# Loops and Helices of a Small Binder on a CIA30 Family Protein

The target is a CIA30 family protein from Shewanella, and the binder is a 63-residue miniprotein.

Target sequence: MINIGQWQIINDTVMGGVSRSQVDTVNRQLHFSGTVSIANNGGFASIKAPISISPVNSTPAVLNPNKPTIKITVKGDGNCYQLRLQTCESIYDSPKNYQSYFTTAANQWQHFYFSHEQFVESYRGQVFPQRPHPNLAALSHIGFLIANQRNQDFHLIIGNIELIDANQTLN

Starting binder sequence: MSQGPLTDEKGKKAFARFLRKKGITTFEAVRRYLREIAKLFPDYNALTDEEISEAAAEIQARI

Co-folded model of the target and the binder:
Amino acid sequence: MINIGQWQIINDTVMGGVSRSQVDTVNRQLHFSGTVSIANNGGFASIKAPISISPVNSTPAVLNPNKPTIKITVKGDGNCYQLRLQTCESIYDSPKNYQSYFTTAANQWQHFYFSHEQFVESYRGQVFPQRPHPNLAALSHIGFLIANQRNQDFHLIIGNIELIDANQTLN
Amino acid sequence: MSQGPLTDEKGKKAFARFLRKKGITTFEAVRRYLREIAKLFPDYNALTDEEISEAAAEIQARI
């Protein structure tokens, strides 16, 4: 079982950008929406939440602790989004951040599946594909981000986020 | 990426202008502000105290 804490909005405004976003729960679905602006060297909107894995329901359910898969169920607007992860191996280690893209079809519910190999480490706004992939057992935060180098309105509906056994993704 | 304050010259200059307008102009003030917001900005929470200090000097020099 995964547990997702409070969603926090993090937009480019902390650095002088002017993007706006909101996150609301409507009919038990999470609505992430707003306007991205590239003005003032901005260009992103994001939300992030702490995430924890219950050993009783999650560890046995993943069955493969080396290769769990993240499944998201979303209804998008045709925009490309990032799924973002933060891991922390111990209290003595710095956190690490990762990203993977998914492109939504307008007004359609979709499932997206992310193995650990689909994530690349990011650091100071740049990606490092040669660095190791995330250890999903050390996942501490999950997030969604939109940054497409253009001004745009957006609306992403997040219906579900699951950690599943890699065998369940094989057809 | 391009919107991060530490990513490229354009970003550093834009952040410096933002800080100047807020009256955050000394090295210690810039460093304190950057430490407070680094946790919020995507993937900046991995910076060490030394990296924060180095970034603050770079930004302050553009103020």
């Amino acid at each position: 079982m995964i547990n997702i804490g409070q969603w926090q909005i993090i937009n480019d405004t902390v650095m002088g950008g002017v993007s706006r976003s909101q996150v609301d729960t409507v009919n038990r679905q999470l609505h992430f929406s707003g306007t991205v602006s590239i003005a003032n060297n901005g260009g992103f909107a994001s939300i992030k939440a702490p995430i924890s894995i219950s050993p009783v329901n999650s560890t046995p359910a993943v069955l493969n602790p080396n290769k769990p898969t993240i499944k998201i169920t979303v209804k998008g607007d045709g925009n490309c989004y990032q799924l973002r992860l933060q891991t922390c191996e111990s209290i003595y280690d710095s956190p690490k951040n990762y990203q993977s893209y998914f492109t939504t079809a307008a007004n359609q519910w979709q499932h997206f599946y992310f193995s650990h190999e689909q994530f690349v480490e990011s650091y100071r706004g740049q990606v490092f594909p040669q660095r190791p992939h995330p250890n999903l057992a050390a996942l501490s935060h999950i997030g969604f981000l939109i940054a497409n180098q253009r001004n745009q309105d957006f609306h992403l509906i997040i219906g579900n986020i699951e950690l599943i056994d890699a065998n369940q993704t094989l057809n | 990426m391009s919107q991060g304050p530490l990513t490229d010259e354009k970003g550093k200059k834009a952040f410096a202008r933002f800080l100047r307008k807020k009256g955050i102009t000394t090295f210690e003030a810039v460093r304190r502000y950057l430490r407070e917001i680094a946790k919020l900005f995507p993937d900046y929470n991995a910076l060490t105290d030394e990296e924060i200090s180095e970034a603050a000097a770079e930004i302050q020099a553009r103020i």

Every structure and outcome below was computed, not measured: each is an in silico prediction, with binding judged from a model's interface score.

## The 41–47 loop over the target's strands

Step 1 was P42W, in the loop between the binder's second and third helices. P42 rested against F44 and L145 of the target. The mutation was predicted to be advantageous, so the design carrying W42 became the new parent. W42 hydrogen-bonded to the target's S46 and lay against K48, R84 and G143. A likely reason is size: the broad aromatic ring covered more of the strand surface than proline could.

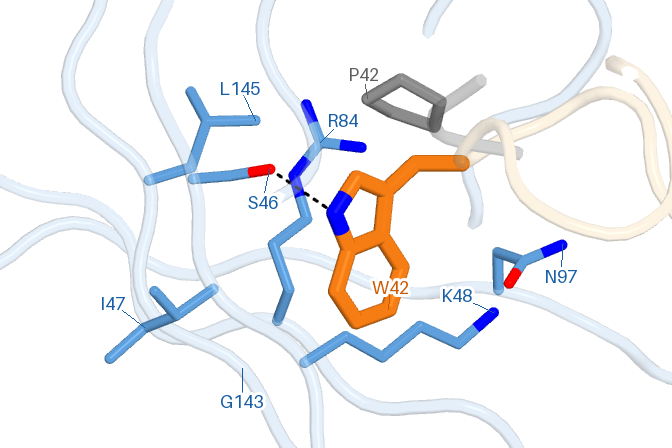
P42W in close-up, with the old side chain in gray, the new one in orange and target residues, including S46, K48, R84 and L145, in blue. Here and below, any dashes link polar atoms that lie close in one sampled model; only those that persist from model to model count as bonds in the text.

## The N-terminal tail and the helices beside it

Step 2 was Q3M, in the loop that leads into helix 1. Q3 made only slight contact with the target's G42, G43 and G125. Computed binding was essentially unchanged, and the parent stayed as it was. M3 settled against G42 and G43, but glycines have no side chains to grip, which may be why the longer nonpolar chain added little.

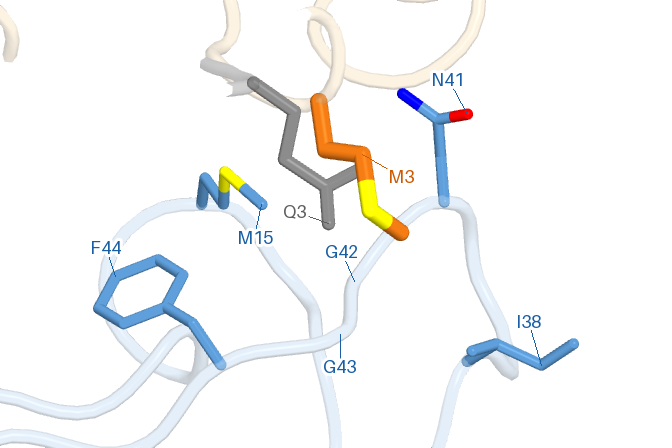
Q3M in close-up, with target residues including N41, G42, G43 and F44.

Step 3 was M1L, at the very start of the chain, where M1 grazed the target's Y101 and Q149. This mutation was predicted to be tolerated, with no gain to carry forward. L1 touched G125 and Q149 just as lightly. One nonpolar side chain had replaced another at the margin of the interface, so a small effect is unsurprising.

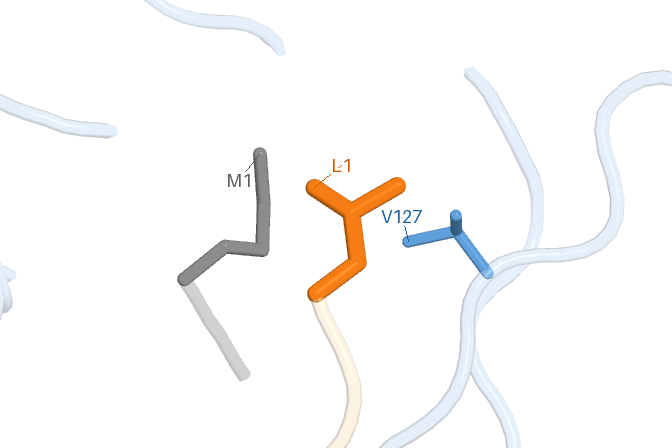
M1L in close-up, with the old binder laid onto the new pose and V127 of the target drawn.

Step 4 was F18T, on helix 1. F18 lay against V14, M15 and G16, a short stretch of the target running from a helix into a loop. The variant was inferior to the parent by the score and was dropped. T18 kept only the contact with G16, although the binder's I37 moved against M15. Threonine is smaller and more polar than phenylalanine, and probably left V14 and M15 less well covered.

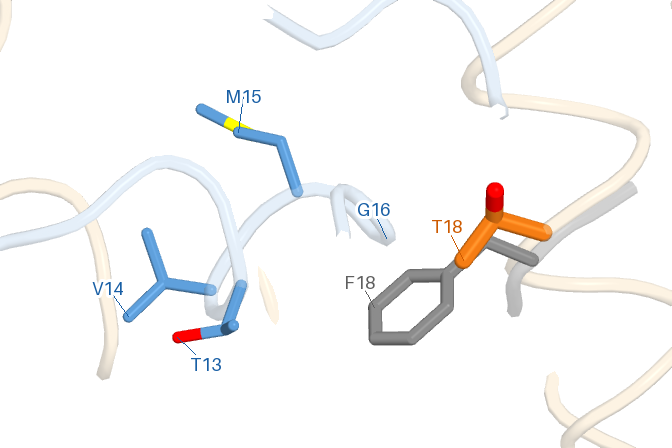
F18T in close-up, with T13, V14, M15 and G16 of the target.

Step 5 returned to position 3 with Q3L, replacing the same glutamine and its slight glycine contacts. By the score, the variant and the parent were level, and the parent was retained. L3 reached the target's F44 and L145, both nonpolar. The contacts do not show why this brought no gain.

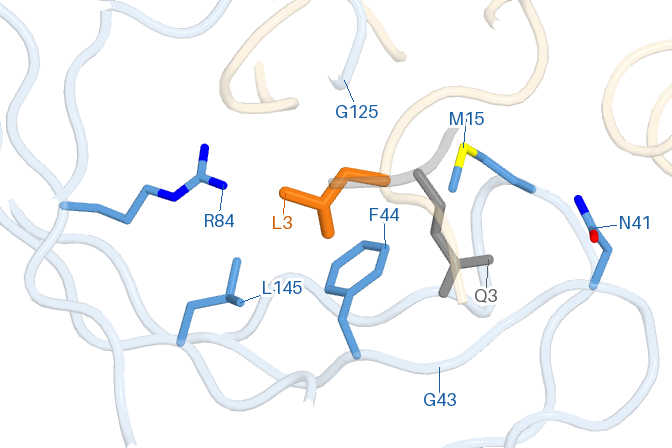
Q3L in close-up, with target residues including F44, G125 and L145.

Step 6 combined S2R, in the tail, with F18L, on helix 1. S2 had rested against the target's G125, and F18 against V14, M15 and G16. Computed binding went down, and the parent stood. R2 lay against Q126, while L18 kept M15 and G16 but lost V14. The binder's T7 also lost its hydrogen bond to the backbone of R124. Leucine's smaller side chain may have contributed, but the pair cannot be separated.

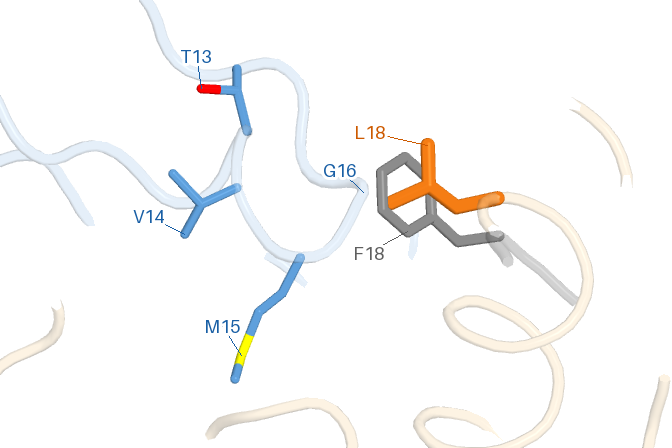
F18L in close-up, with T13, V14, M15 and G16 of the target.

Step 7 paired L6D, in the tail, with E51W, on helix 3. L6 touched the target's R124 only lightly, while E51 hydrogen-bonded to Y123. Together the two were predicted to be damaging and were not kept. D6 did form a salt bridge with R124, and W51 lay against the same arginine. However, the hydrogen bonds from E51 to Y123, T7 to the R124 backbone and N45 to N97 were all lost. Those losses may have outweighed the new charge pairing, though neither mutation can be blamed alone.

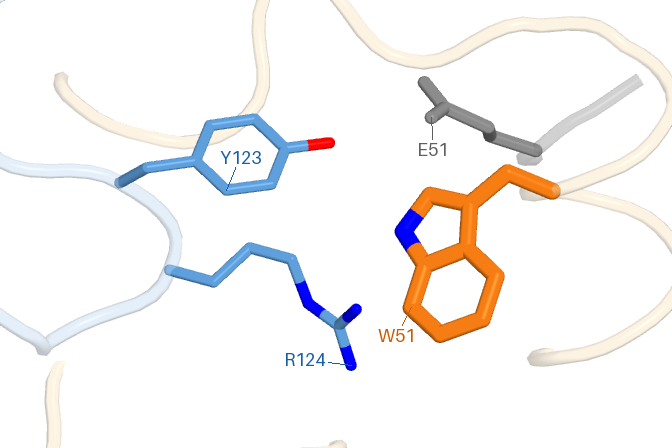
E51W in close-up, with Y123 and R124 of the target.

Step 8 joined Q3Y to I37L, on helix 2. Q3 had its slight contacts with G42, G43 and G125, and I37 brushed the target's V14. The score barely moved, so the parent carried on. Y3 rested against F44 and A147, L37 settled on V14, and the binder's E58 gained a salt bridge with R124. D43, meanwhile, lost its contact with G125. Gains and losses may have cancelled, but the contacts do not settle it.

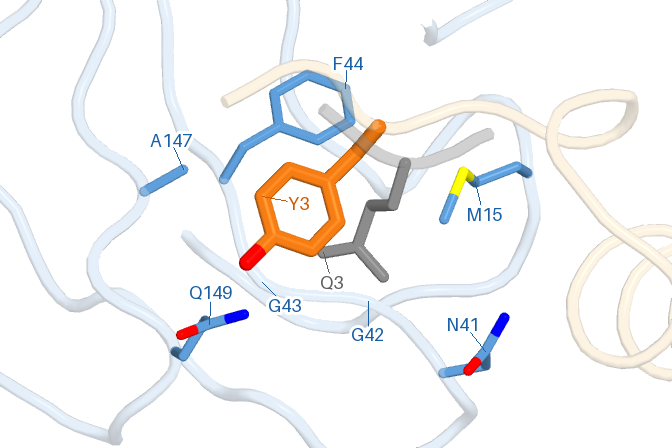
Q3Y in close-up, with target residues including G42, G43, F44 and A147.

## Around M15 and R124, and the end of helix 2

Step 9 was P5F, in the tail just before helix 1. P5 lay against the target's M15. The variant was superior by the score and became the parent. F5 touched the same methionine, so the list of contacts did not change. The likeliest explanation is that a larger aromatic side chain covers more of M15's nonpolar surface than proline does.

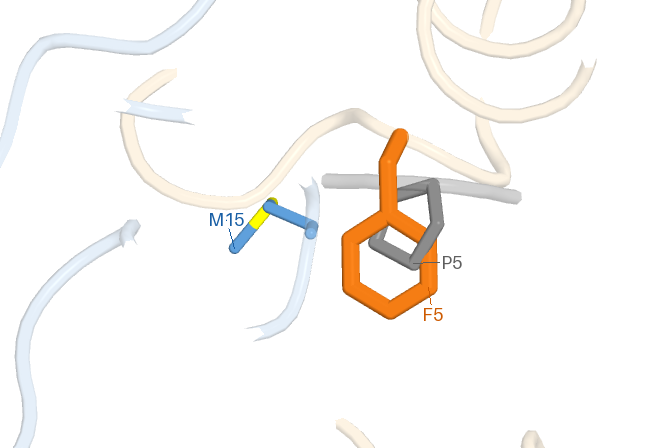
P5F in close-up, with M15 of the target.

Step 10 was L6T, next door. In the new parent, the backbone of L6 hydrogen-bonded to the side chain of the target's R124. The swap was predicted to be neutral and was not carried forward. T6 kept that backbone bond and added one from its own side chain to R124. The extra polar contact may have done no more than offset the loss of leucine's nonpolar surface.

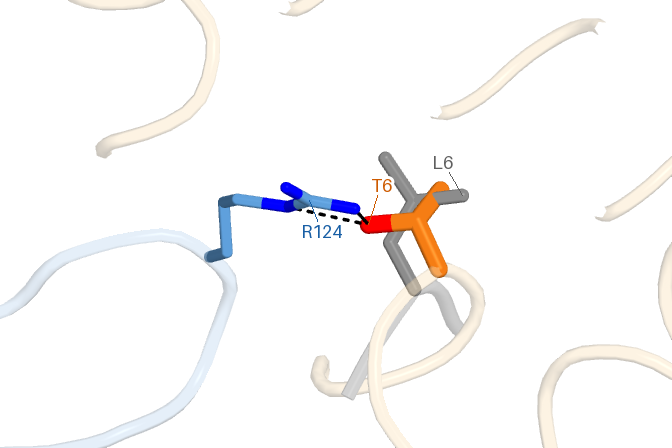
L6T in close-up, with R124 of the target.

Step 11 combined L40D, at the end of helix 2, with A46G, in the 41–47 loop. L40 made slight contact with the target's Q8, I10 and K48, and A46 rested against Y123. Computed binding went up, and both mutations entered the parent. D40 hydrogen-bonded to Q8 through its side chain and to K48 through its backbone, while the backbone of G46 hydrogen-bonded to S94. W42 lost a contact with I142. A polar side chain plausibly suits the surroundings of Q8 and K48 better than leucine, but the two mutations were never tested apart.

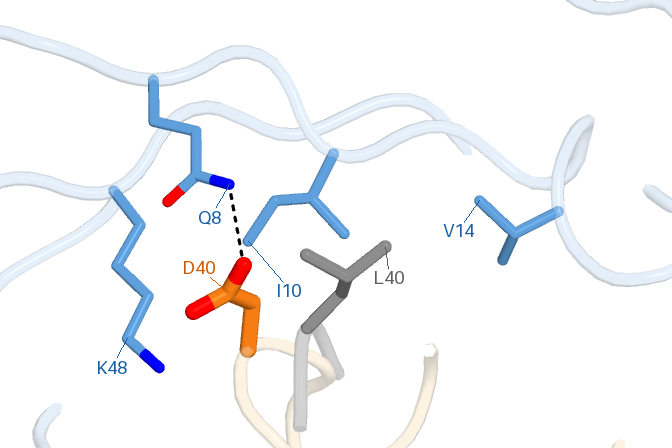
L40D in close-up, with Q8, I10, V14 and K48 of the target.

## The 41–47 loop and its neighbors

Step 12 was N45P. N45 hydrogen-bonded to the target's Q86 and N97 and lay against P95. The outcome was a tie, and N45 remained. P45 kept P95 but, lacking a polar side chain, lost both hydrogen bonds. Elsewhere, the backbone of Q3 paired with that of G125, and D43 exchanged a backbone-to-backbone bond with R124 for one from its side chain. These shifts may have made up for the loss.

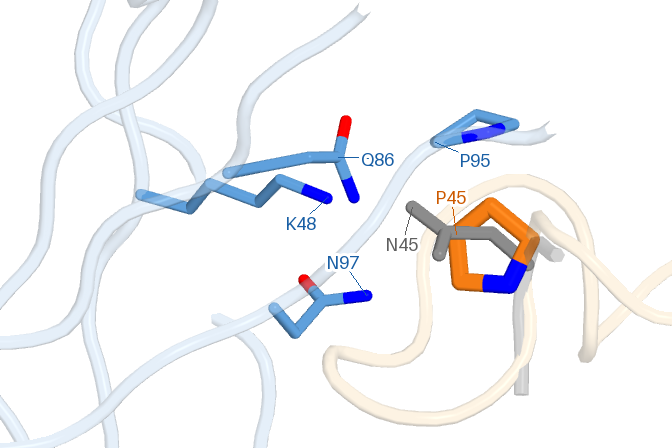
N45P in close-up, with K48, Q86, P95 and N97 of the target.

Step 13 paired L6V with F41Q. The backbone of L6 hydrogen-bonded to R124, and F41 sat among the target's I10, V14, M15 and F44. The pair was predicted to be damaging and was left out. V6 kept no steady contact, Q41 met its neighbors only lightly, and T7 lost its contact with Q126. Polar glutamine is a poor match for a nonpolar patch, a probable part of the cause, though L6V may share it.

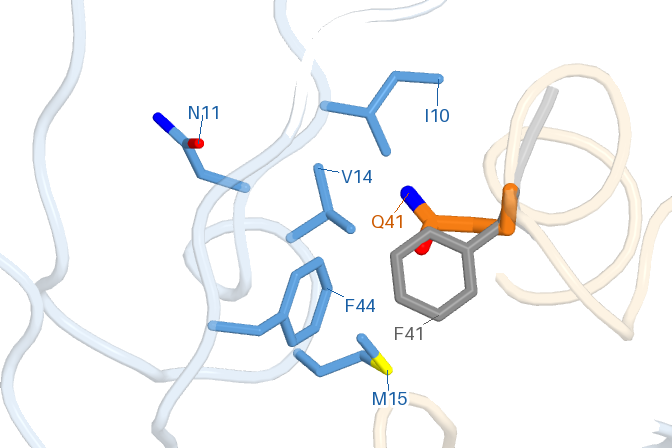
F41Q in close-up, with I10, N11, V14, M15 and F44 of the target.

Step 14 was D43A. D43 formed a salt bridge with the target's R84, hydrogen-bonded to S122 and to the backbone of G125, and lay against S122, Y123 and R124. Its own backbone also bonded to that of R124. The variant was inferior by the score, and D43 stayed. A43 kept the backbone bond and a contact with R124, but nothing replaced the salt bridge. The lost negative charge opposite R84 is the natural explanation.

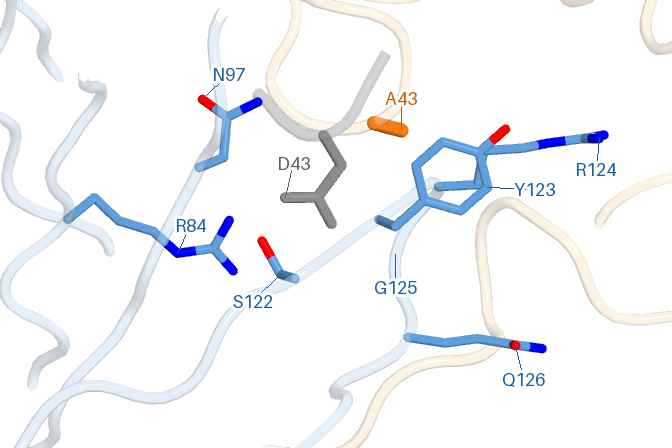
D43A in close-up, with target residues including R84, S122, Y123, R124 and G125.

Step 15 put G11L, on helix 1, together with A55F, on helix 3. G11 only grazed the target's N41, and A55 only grazed R124. Computed binding went down, leaving the parent in place. L11 and F55 made fuller contact with those same residues, while T7 lost Q126. Bulky nonpolar groups beside a polar and a charged residue may be a poor match, but the contacts alone do not explain the drop.

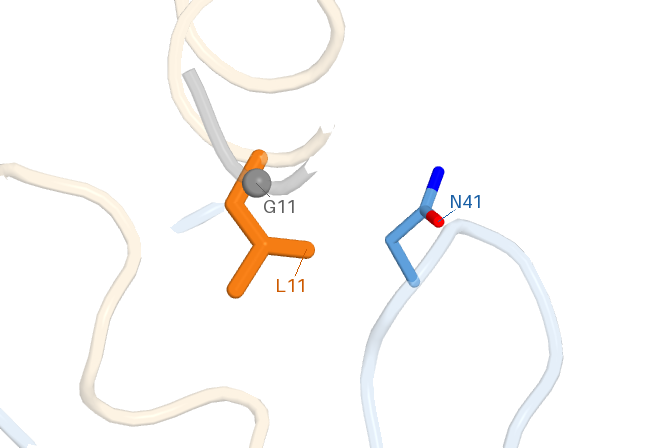
G11L in close-up, with N41 of the target.

Step 16 was L47Y. L47 lay against the target's Y123 and R124. This mutation, too, was predicted to be damaging, and leucine was kept. Y47 hydrogen-bonded to R124 and rested on it but no longer lay against Y123, while the backbone of W42 gained a bond to N97. The larger, more polar side chain may fit less well beside Y123.

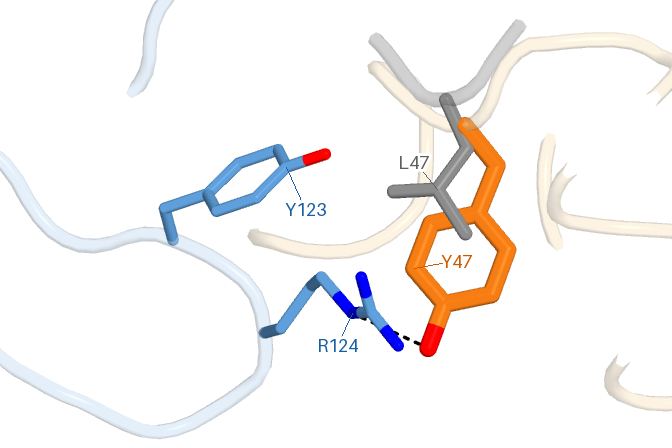
L47Y in close-up, with Y123 and R124 of the target.

Step 17 combined G46V with L47N. The backbone of G46 hydrogen-bonded to the target's S94, and L47 lay against Y123 and R124. Computed binding fell sharply, and the parent was unchanged. V46 rested on Y123 and N47 on S94, but G46's bond to S94 was gone, as were D40's backbone bond to K48 and D43's contact with S122. Valine's added bulk may have disturbed the loop, though the share of each mutation is unknown.

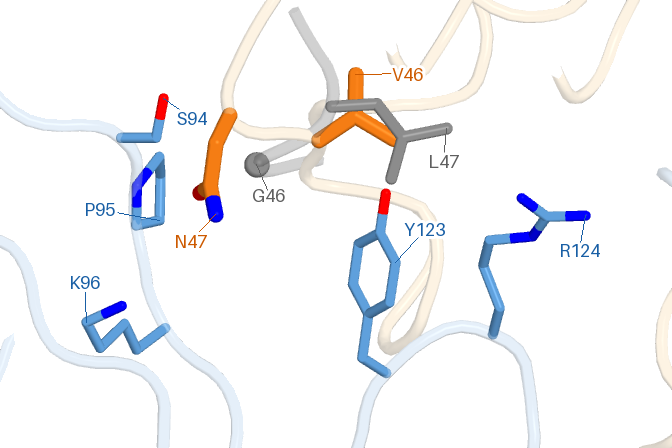
G46V and L47N in close-up, with S94, P95, K96, Y123 and R124 of the target.

Step 18 paired Q3L with F41M. Q3 touched G125 slightly, and F41 rested against I10, V14, M15 and F44. The pair was predicted to be advantageous and was carried forward. L3 lay against F44, its backbone pairing with that of G125. M41 kept I10, M15 and F44, and its backbone bonded to Q86. D40 lost its side-chain bond to Q8. Two nonpolar side chains near F44 suit that surface, but the gain belongs to the pair.

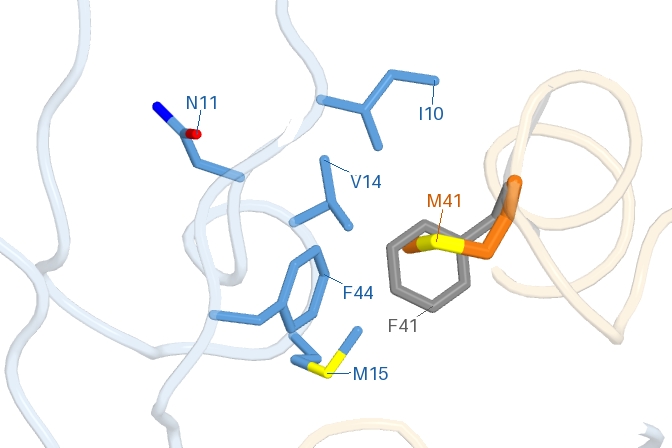
F41M in close-up, with I10, N11, V14, M15 and F44 of the target.

The overall best design was therefore the one from step 18, carrying Q3L, P5F, L40D, F41M, P42W and A46G. It was predicted to bind far better than the starting design.

Best binder sequence: MSLGFLTDEKGKKAFARFLRKKGITTFEAVRRYLREIAKDMWDYNGLTDEEISEAAAEIQARI

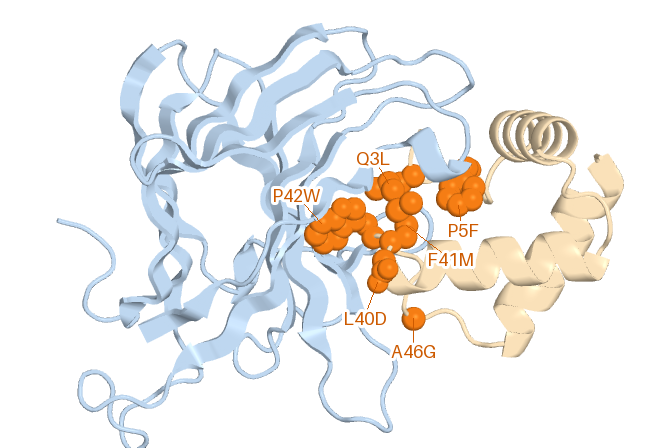
The whole complex, with the target in pale blue, the binder in pale orange and the side chains that differ from the start as orange spheres.

## What this target wants from a binder

The predictions favor a 41–47 loop that mixes nonpolar, aromatic and charged side chains. Position 42 favors a large aromatic residue over S46, K48 and R84 of the target. Position 43 needs a negative charge for R84, and alanine there was costly. Position 41 seems to want a nonpolar side chain, since methionine appeared in a gain and glutamine in a loss, both in pairs. Leucine is the best residue tried at 47, glycine at 46 looks safer than valine, and 45 accepts asparagine or proline.

Around V14 and M15, phenylalanine is favored at positions 5 and 18. Smaller residues at 18 scored worse, although leucine was tried only alongside S2R.

Position 3 is permissive: methionine and leucine were neutral alone, as was tyrosine beside I37L, and leucine joined a gain only with F41M. Aspartate at 40 is promising, but its benefit is tied to A46G.

What to avoid is polar substitution in the nonpolar patch, loss of the charge at 43, and bulk added merely to gain contacts. Several variants made new contacts with R124 and still scored worse, so one more contact is not by itself a reason to expect tighter binding.